# Editing a minibinder against a Chlorella glutathione transferase

The target was a glutathione transferase from Chlorella.

Target sequence: MESDPPKLFVDRLSQPSRTCLIFCRVAGIPFEEKVVTLGKKEQLRPEFLAVNPLGKVPALQDGAFCLPESSAILKYLCGSRRAADHWYPRDLRARAQLDAVMAWHASSLRIGSMLVVWNRAISLNLGFPSNEPLVTSYGLPTLVTALEHLERVWLREGPFVAGRRQLSVADLLLVCEVEQLCLLDGATQGPGMAELLAPHPRVQAWLQRVRQECAPHYDEVHALLRKSRDRLVARKQQAGSKL

Starting binder: MKEIIKSLAYILKQDPQARKVFLKEAKKLGDDPKALKEYVVSFYISLAIAGGVNVSYDDVKKYLS

The two are predicted to dock like this:
């Protein structure tokens, strides 16, 4: 059978992994979820490096064909599994706009979000030094600007990114990146997710719209991230009460 | 240790804004080699993770100790 389900190697704490998981579930694409726990360094095992020599998740294995990079995986699955056209339209101009959004995500929103989230929410819990000058001089300005662009440019004529009337792979890529900001609720300094999104009512409405459109998969795939956020918030409250 | 410095140098070559921040903050640290070492590591990890580059946490921990 040529149509054996692809294997999708993921860690649900990874925002690009969640993008691929939600897409397959919502688009009705059968797949086998292969858990790769980054905290246990499973991405360094020889059997995984044979699938993705970069040692990162997500990664796709479709028979003998192996493919890293969430945006590439999404585009590949749209074509190879004949997903509904709205996910990645064949119309040249519509497709070009979605490609621009996904490139912008990698160079703008992800850079800002990960610089802030790593240094303020993750690094210290893993025993690594944080870099506040990098956050204040580069990470946070980039994140704030990216959220403004998402609000004013990509969601100007919503309901979905780039003025689309239906969900696309670009919406999934961006919502999973924005959802990662919830870990900042447990950070000891700086704004949390709610404060960062407060100036952006279109972003807030769009997040809820995508969550509803992707129900119940959106919440199921995000459950582990939200548990991690809750753990960080609880740890922060315990430290404050002991003072 | 040499691999972390080489990787950071490559990353900074590709990201002028990160390079600008790195050079500005390195000047503030002056001749404090311990502080500069921690700063190099924190910069490398941050930019590698943000850019999706694989990080050897064991190598980083050895460099810091």
């Amino acid at each position: 059978m040529e149509s054996d389900p692809p294997k999708l190697f993921v860690d649900r704490l990874s925002q690009p992994s969640r993008t691929c998981l939600i897409f397959c579930r919502v688009a009705g694409i059968p797949f086998e979820e292969k858990v790769v726990t980054l905290g246990k360094k499973e991405q360094l095992r020889p059997e995984f490096l044979a699938v993705n020599p970069l040692g990162k998740v997500p990664a796709l294995q479709d028979g003998a064909f192996c493919l890293p990079e969430s945006s590439a995986i999404l585009k590949y699955l749209c074509g190879s599994r004949r997903a509904a056209d709205h996910w990645y339209p064949r119309d040249l101009r519509a497709r070009a706009q979605l490609d621009a959004v996904m490139a912008w995500h990698a160079s703008s929103l992800r850079i800002g979000s990960m610089l802030v989230v790593w240094n303020r929410a993750i690094s210290l819990n893993l025993g690594f030094p944080s870099n506040e000058p990098l956050v204040t001089s580069y990470g946070l300005p980039t994140l704030v600007t990216a959220l403004e662009h998402l609000e004013r440019v990509w969601l100007r004529e919503g309901p979905f990114v780039a003025g689309r009337r239906q969900l696309s792979v670009a919406d999934l890529l961006l919502v999973c990146e924005v959802e990662q900001l919830c870990l900042l609720d447990g950070a000891t300094q700086g704004p949390g997710m709610a404060e960062l999104l407060a100036p952006h009512p279109r972003v807030q409405a769009w997040l809820q719209r995508v969550r509803q459109e992707c129900a119940p998969h959106y919440d199921e795939v995000h459950a582990l991230l939200r548990k991690s956020r809750d753990r960080l918030v609880a740890r922060k409250q315990q430290a404050g009460s002991k003072l | 240790m040499k691999e972390i410095i080489k990787s950071l140098a490559y990353i900074l070559k590709q990201d002028p804004q990160a390079r600008k921040v790195f050079l500005k903050e390195a000047k503030k640290l002056g001749d404090d080699p311990k502080a500069l070492k921690e700063y190099v590591v924190s910069f490398y990890i941050s930019l590698a993770i943000a850019g999706g580059v694989n990080v050897s946490y064991d190598d980083v921990k050895k460099y810091l100790s």

Nothing here was measured: all structures and binding effects are computational predictions.

Round 1. The edit D58E lengthened Asp58, in the binder's helix 4, which formed a salt bridge with the target's Lys41. The variant was predicted to perform on par with the starting design, which stayed as the template. Glu58 only grazed Lys41, suggesting that the salt bridge contributed little.

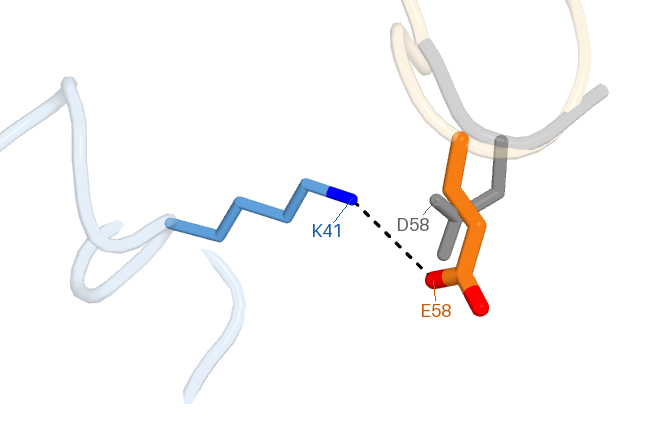
D58E beside the target's Lys41, with the old side chain gray, the new one orange and target residues blue. Each close-up shows one of several predicted models, with close polar atoms joined by dashes; some don't hold up in repeat predictions, and the text doesn't count them.

Round 2. E25D+L47A+A50G+Y57R changed binder residues across helices 2 to 4. Glu25 had rested on the target's Pro133, Leu47 had brushed Leu115 and Tyr138, and Tyr57 had lain against Phe128. Ala50 had packed on Ile111 and Leu115, its backbone hydrogen-bonding to Arg110. The variant was predicted to lose much of its affinity and could not be placed reliably on the target. Stripping away nonpolar surface may have hurt, though no single edit could be blamed.

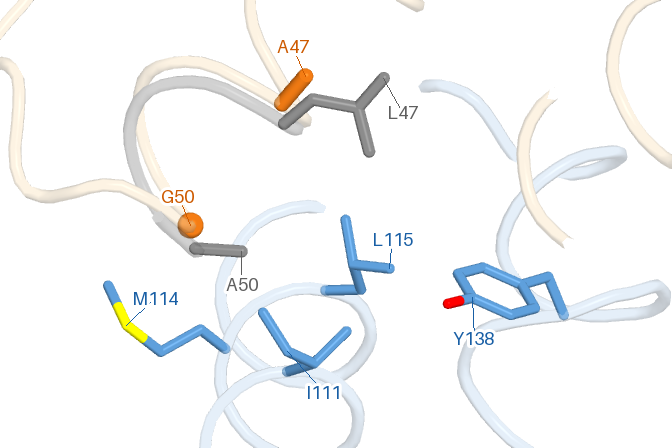
A50G and L47A with the target's Ile111, Met114, Leu115 and Tyr138.

Round 3. Before Q17R+Y39D+I45L, the binder's Gln17 touched the target's Tyr138, Tyr39 touched Asn131, and Ile45 sat against Trp118 and Phe128. The prediction classed this variant as strongly affinity-lowering. No trustworthy bound arrangement emerged. Replacing a large aromatic ring with aspartate, a small charged residue that favors helices poorly, was one possible cause.

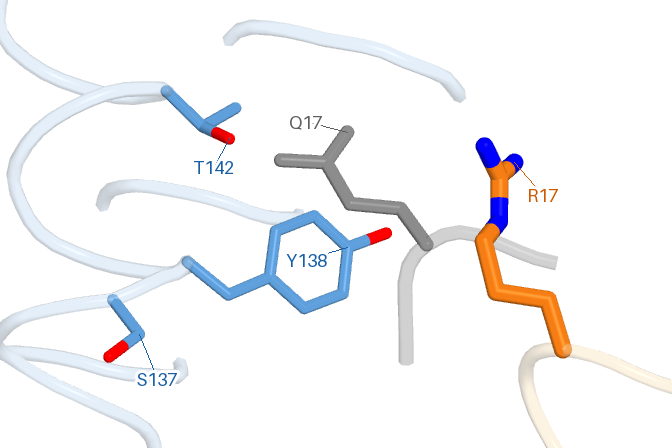
Q17R near the target's Ser137, Tyr138 and Thr142, with the variant laid onto the earlier design's pose.

Round 4. In I45K+L47I+D58N+L64E, the binder's Ile45 started out against the target's Trp118 and Phe128, Leu47 at the edge of Leu115 and Tyr138, Asp58 paired with Lys41, and Leu64 on Pro129. Together, the edits severely compromised predicted affinity and left the binding position uncertain. Lysine and glutamate put charges where greasy side chains had met a nonpolar surface, which may have made burial costly.

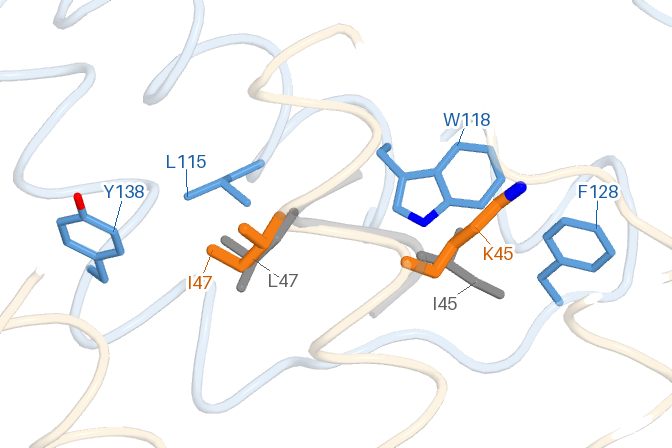
I45K and L47I with the target's Leu115, Trp118, Phe128 and Tyr138.

Round 5. D15S+E25D+D58E altered acidic binder residues. Asp15, in a loop, had both packed against and hydrogen-bonded to the target's Tyr138, while Glu25 had touched Pro133 and Asp58 had paired with Lys41. If tested, this variant would be expected to come out far behind the template. It found no convincing pose. Since D58E alone had been tolerated, suspicion fell on the shorter side chains at 15 and 25.

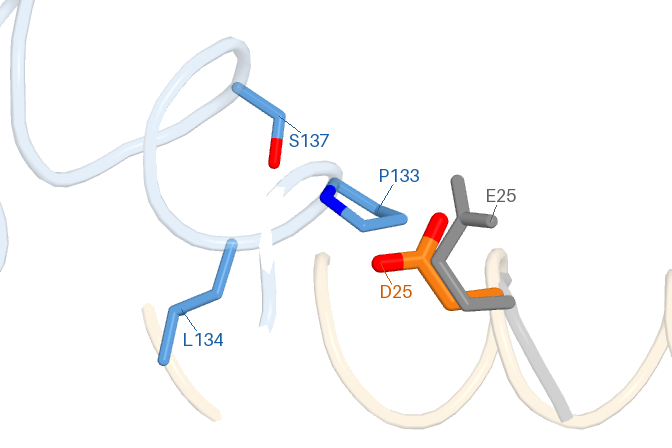
E25D with the target's Pro133, Leu134 and Ser137.

Round 6. Next came Q17N+V41H+S42R+K61R. The binder's Gln17 had touched the target's Tyr138, Val41 had skimmed Pro129, and Lys61 had lain on Phe128. Ser42 had nestled against Pro129 and Asn131, hydrogen-bonding to the latter. The variant performed worse than the template in the prediction. Asn17 kept Tyr138, and Arg61 kept Phe128 while hydrogen-bonding to the backbone of Leu126. However, His41 made no lasting contact and Arg42 lost Asn131. The binder's Val21 also let go of Ser137, and Ile45 of Phe128. Arginine may have been too large for the serine's spot.

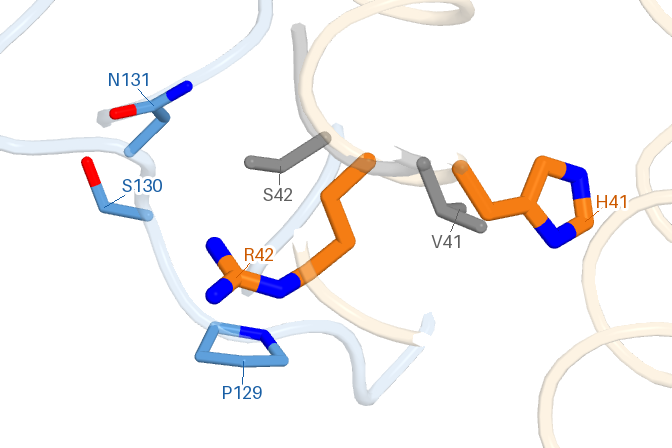
S42R and V41H with the target's Pro129, Ser130 and Asn131.

Round 7. Q17R+E25P+L47A+Y57S replaced binder residues that had touched the target's Tyr138 (Gln17), Pro133 (Glu25) and Phe128 (Tyr57), along with Leu47, which lightly met Leu115 and Tyr138. The variant was expected to lose affinity heavily, and its placement was unreliable. Proline could have disrupted helix 2, and the smaller residues at 47 and 57 offered less surface for packing.

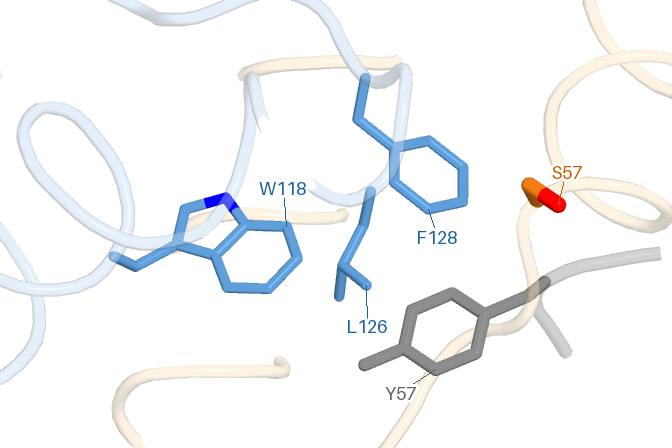
Y57S near the target's Trp118, Leu126 and Phe128, with the variant laid onto the earlier design's pose.

Round 8. G51Y added an aromatic side chain at the end of the binder's helix 3, where Gly51 had made no persistent contact with the target. The edit was predicted to be affinity-enhancing, and the variant became the template. Tyr51 packed against the target's Ile111. Its ring probably covered nonpolar surface that glycine could not reach, and because the edit came alone, the gain could be assigned to it.

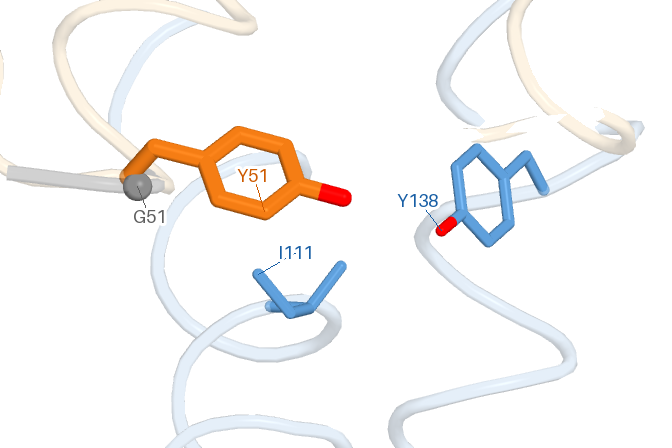
G51Y with the target's Ile111 and Tyr138.

Round 9. Q17E+Y51F+L64F changed the binder's Gln17, Tyr51 and Leu64, which had rested on the target's Tyr138, Ile111 and Pro129, respectively. Introduced into the template, these edits reduced computed affinity. All those contacts survived, and Phe64 also reached Phe128, although the binder's Ser42 slipped off Pro129. The contacts did not clearly explain the decline.

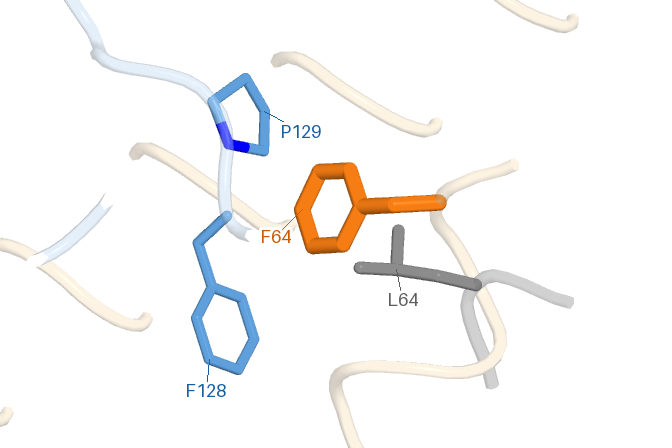
L64F with the target's Phe128 and Pro129.

Round 10. D15A trimmed the binder's Asp15, whose partner for both packing and hydrogen bonding was the target's Tyr138. In a test, this variant would be expected to finish behind the template. Ala15 no longer held any stable contact. A carboxylate is a good acceptor for a tyrosine hydroxyl, so losing that pairing was the likely cost, and it may also have contributed in round 5.

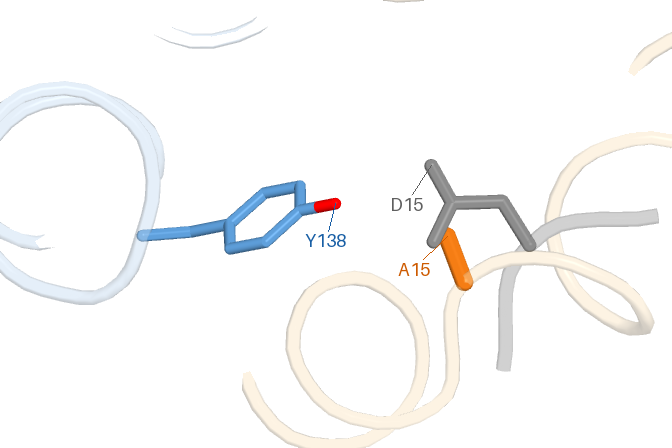
D15A beside the target's Tyr138.

Round 11. Ahead of E25K+I45Y+K61L, the binder's Glu25 touched the target's Pro133 and Ile45 met Trp118 and Phe128. In this template, Lys61 lay on Phe128 and hydrogen-bonded to the backbone of Leu126. The variant was modelled as performing far worse than the template. Lys25 kept Pro133, but Tyr45 lost Phe128 and Leu61 disengaged. Other contacts shifted too: the binder's Tyr57 traded Trp118 for Pro129, and Asp58 lost its salt bridge. Tyrosine may have been too bulky at 45, while leucine had no side-chain donor to offer Leu126.

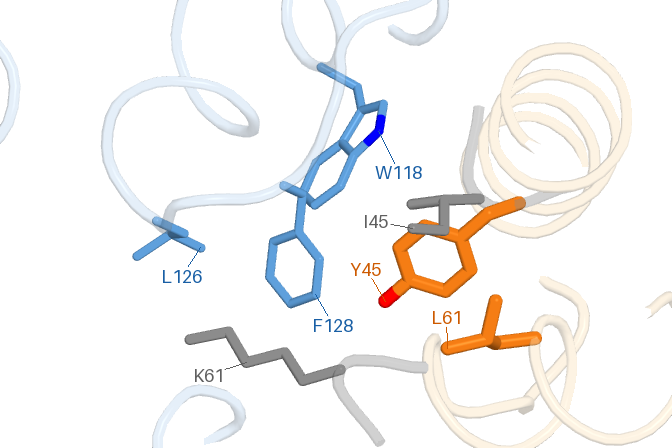
I45Y and K61L with the target's Trp118, Leu126 and Phe128.

Round 12. N54P+Y57F+K61R edited the binder's helix 4 and the loop before it. Asn54 had hydrogen-bonded to the backbone of the target's Leu54, Tyr57 had packed on Trp118 and Phe128, and Lys61 had engaged Leu126 and Phe128. The variant was predicted to gain affinity and took over as the template. Pro54 gave up the hydrogen bond and leaned on the target's Lys56, while Phe57 and Arg61 kept their predecessors' partners. The target's Pro129 gained the binder's Glu38 and Val41 but lost Leu64. Proline may have stiffened the loop, and phenylalanine may have suited its aromatic neighbors, but the effects could not be separated.

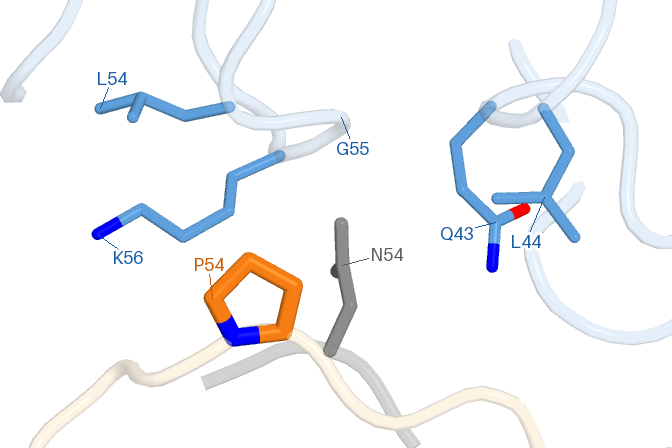
N54P with the target's Gln43, Leu44, Leu54, Gly55 and Lys56.

Round 13. With A18R+Y39L+S46N+F57Y, the binder's Ala18 began against the target's Tyr138, Tyr39 just within reach of Asn131, Ser46 hydrogen-bonded to Asn119, and Phe57 on Trp118 and Phe128. Computationally, the variant was classed as sharply affinity-lowering. Arg18 added Leu134, Asn46 added Leu115 and Leu134 while keeping its hydrogen bond, Tyr57 held the same partners, and Leu39 fell out of contact. Meanwhile, the binder's Asp15 and Gln17 both lost Tyr138. The larger side chains at 18 and 46 may have wedged that part of the interface open.

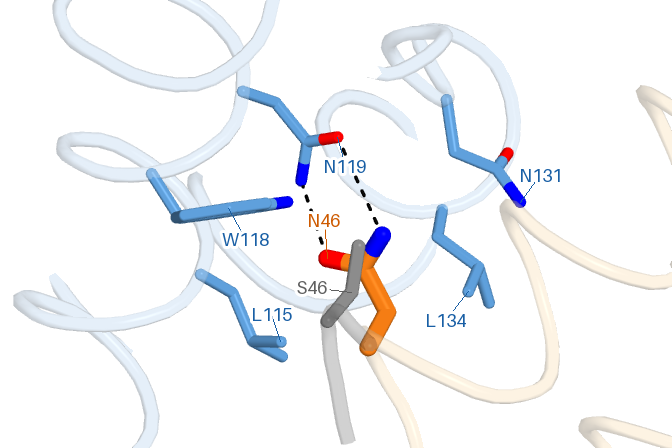
S46N with the target's Leu115, Trp118, Asn119, Asn131 and Leu134.

Round 14. In I49M+A50W+F57L, the binder's Ile49 and Ala50 both started with backbone hydrogen bonds to the target's Arg110. Ile49 also packed on Met114 and Trp118, Ala50 on Ile111 and Leu115, and Phe57 on Trp118 and Phe128. The edits left predicted affinity badly compromised. Leu57 kept its partners, but the Arg110 hydrogen bonds vanished: Met49's backbone bonded to the target's Lys56 instead, and Trp50 lay against Ala106, Arg110 and Ile111. The binder's Tyr51 lost Ile111, and Gly52 and Pro54 lost Lys56. Tryptophan probably overfilled the alanine's space and displaced the helix tip.

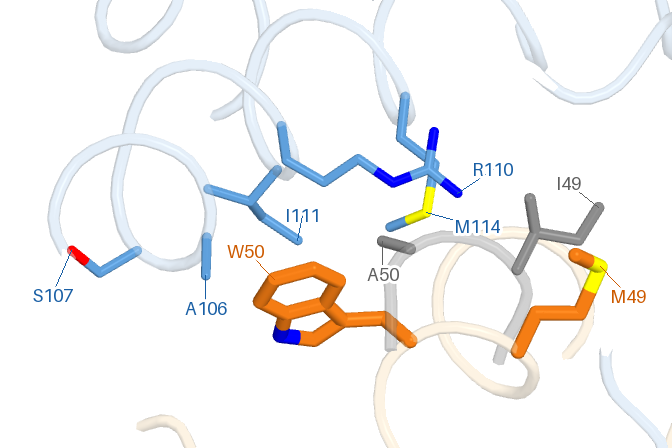
A50W and I49M with the target's Ala106, Ser107, Arg110, Ile111 and Met114, with the old binder laid onto the new pose.

Round 15. Q17R+K24R+I45L+Y63H changed the binder's Gln17, on the target's Tyr138, and Ile45, on Trp118 and Phe128, plus Lys24 and Tyr63, neither of which had a regular partner. If tested, the variant would be expected to come out ahead, and it became the template. Arg17 and Leu45 kept the old contacts, His63 stayed clear of the target, and Arg24 hydrogen-bonded to Ser137. The binder's Val21 picked up Leu134 and Leu64 settled on Phe128 and Pro129, although Ile49 lost Met114. The new hydrogen bond may have helped, but was not isolated. Q17R and I45L had also appeared in round 3, which made Y39D the likelier cause of that loss.

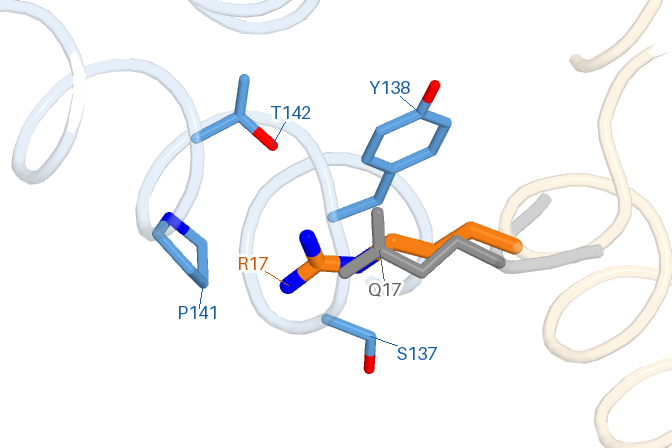
Q17R with the target's Ser137, Tyr138, Pro141 and Thr142.

Round 16. K13D reversed the charge of Lys13, in the binder's helix 1, which had no consistent contact with the target. Predicted performance was about equal to that of the template, which was retained. Asp13 also stayed out of contact, probably too far from the target for its charge to matter.

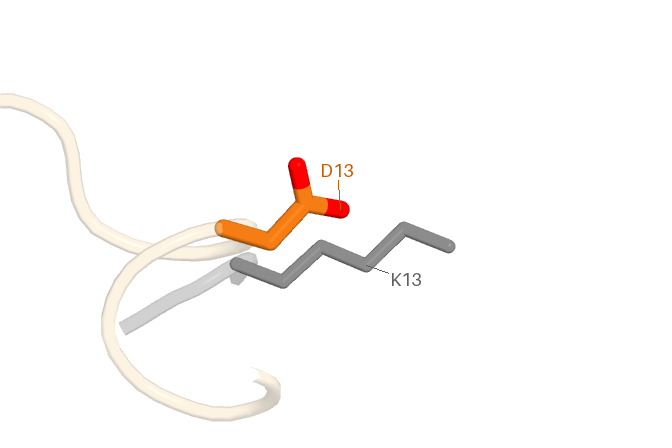
K13D, with no target residue close enough to be drawn.

Round 17. Before R24L+V55A+D59P, the binder's Arg24 hydrogen-bonded to the target's Ser137, Val55 grazed Gln43, and Asp59 grazed Lys41. The variant was predicted to lose a great deal of affinity. Ala55 formed a main-chain hydrogen bond with the target's Leu54, and some contacts appeared elsewhere, but Leu24 and Pro59 had no stable partners. The binder's Val21 also lost Pro133 and Leu134, and Phe43 lost Asn131. Removing the arginine may have loosened helix 2, while proline may have distorted helix 4.

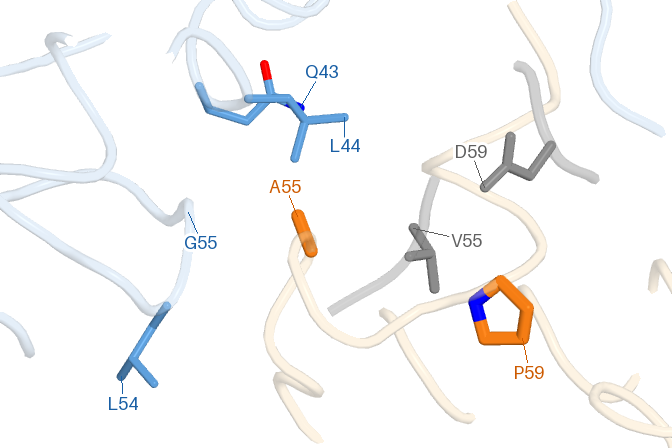
V55A and D59P with the target's Gln43, Leu44, Leu54 and Gly55, with the old binder laid onto the new pose.

The best design overall was the template from round 15, carrying Q17R+K24R+I45L+G51Y+N54P+Y57F+K61R+Y63H. It was predicted to bind far better than the starting design, with a confidently modelled interface.

Final binder: MKEIIKSLAYILKQDPRARKVFLREAKKLGDDPKALKEYVVSFYLSLAIAYGVPVSFDDVRKHLS

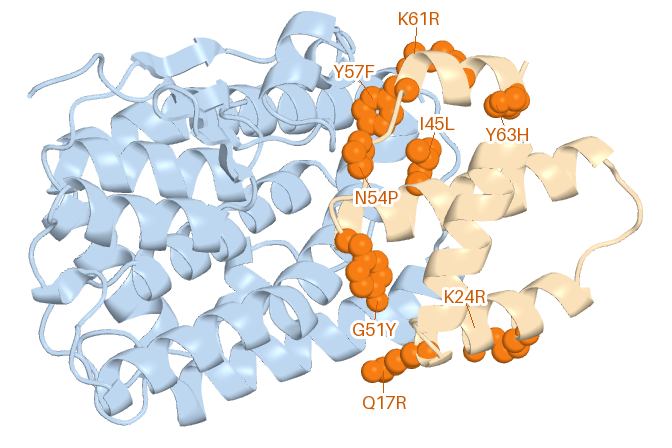
The final complex, with the target pale blue, the binder pale orange and side chains that differ from the start as orange spheres.

For this target, the predictions favored nonpolar packing with well-placed hydrogen bonds around it. The target's Trp118, Phe128 and Pro129 were covered by binder leucines at 45 and 64, phenylalanine at 57, isoleucine at 49 and valines at 41 and 60. Binder Val21, Phe43 and Leu47 met the target's Leu134. The clearest single-edit evidence supported tyrosine at binder position 51, against Ile111, and aspartate at 15, bonded to Tyr138.

Grouped edits, less conclusively, favored binder arginines at 24 and 61, reaching the target's Ser137 and the Leu126 backbone, and proline in the loop at 54. They also favored keeping close-fitting binder positions small: alanine at 18 and 50, and serine at 42 and 46, bonded to the target's Asn131 and Asn119. Binder positions 13 and 58 tolerated the edits tried there alone. The predictions argued for avoiding bulk at the close-fitting positions, charge at binder positions 45, 57 and 64, loss of Tyr39, prolines within helices, and changes that pulled the backbone at 49 and 50 away from the target's Arg110.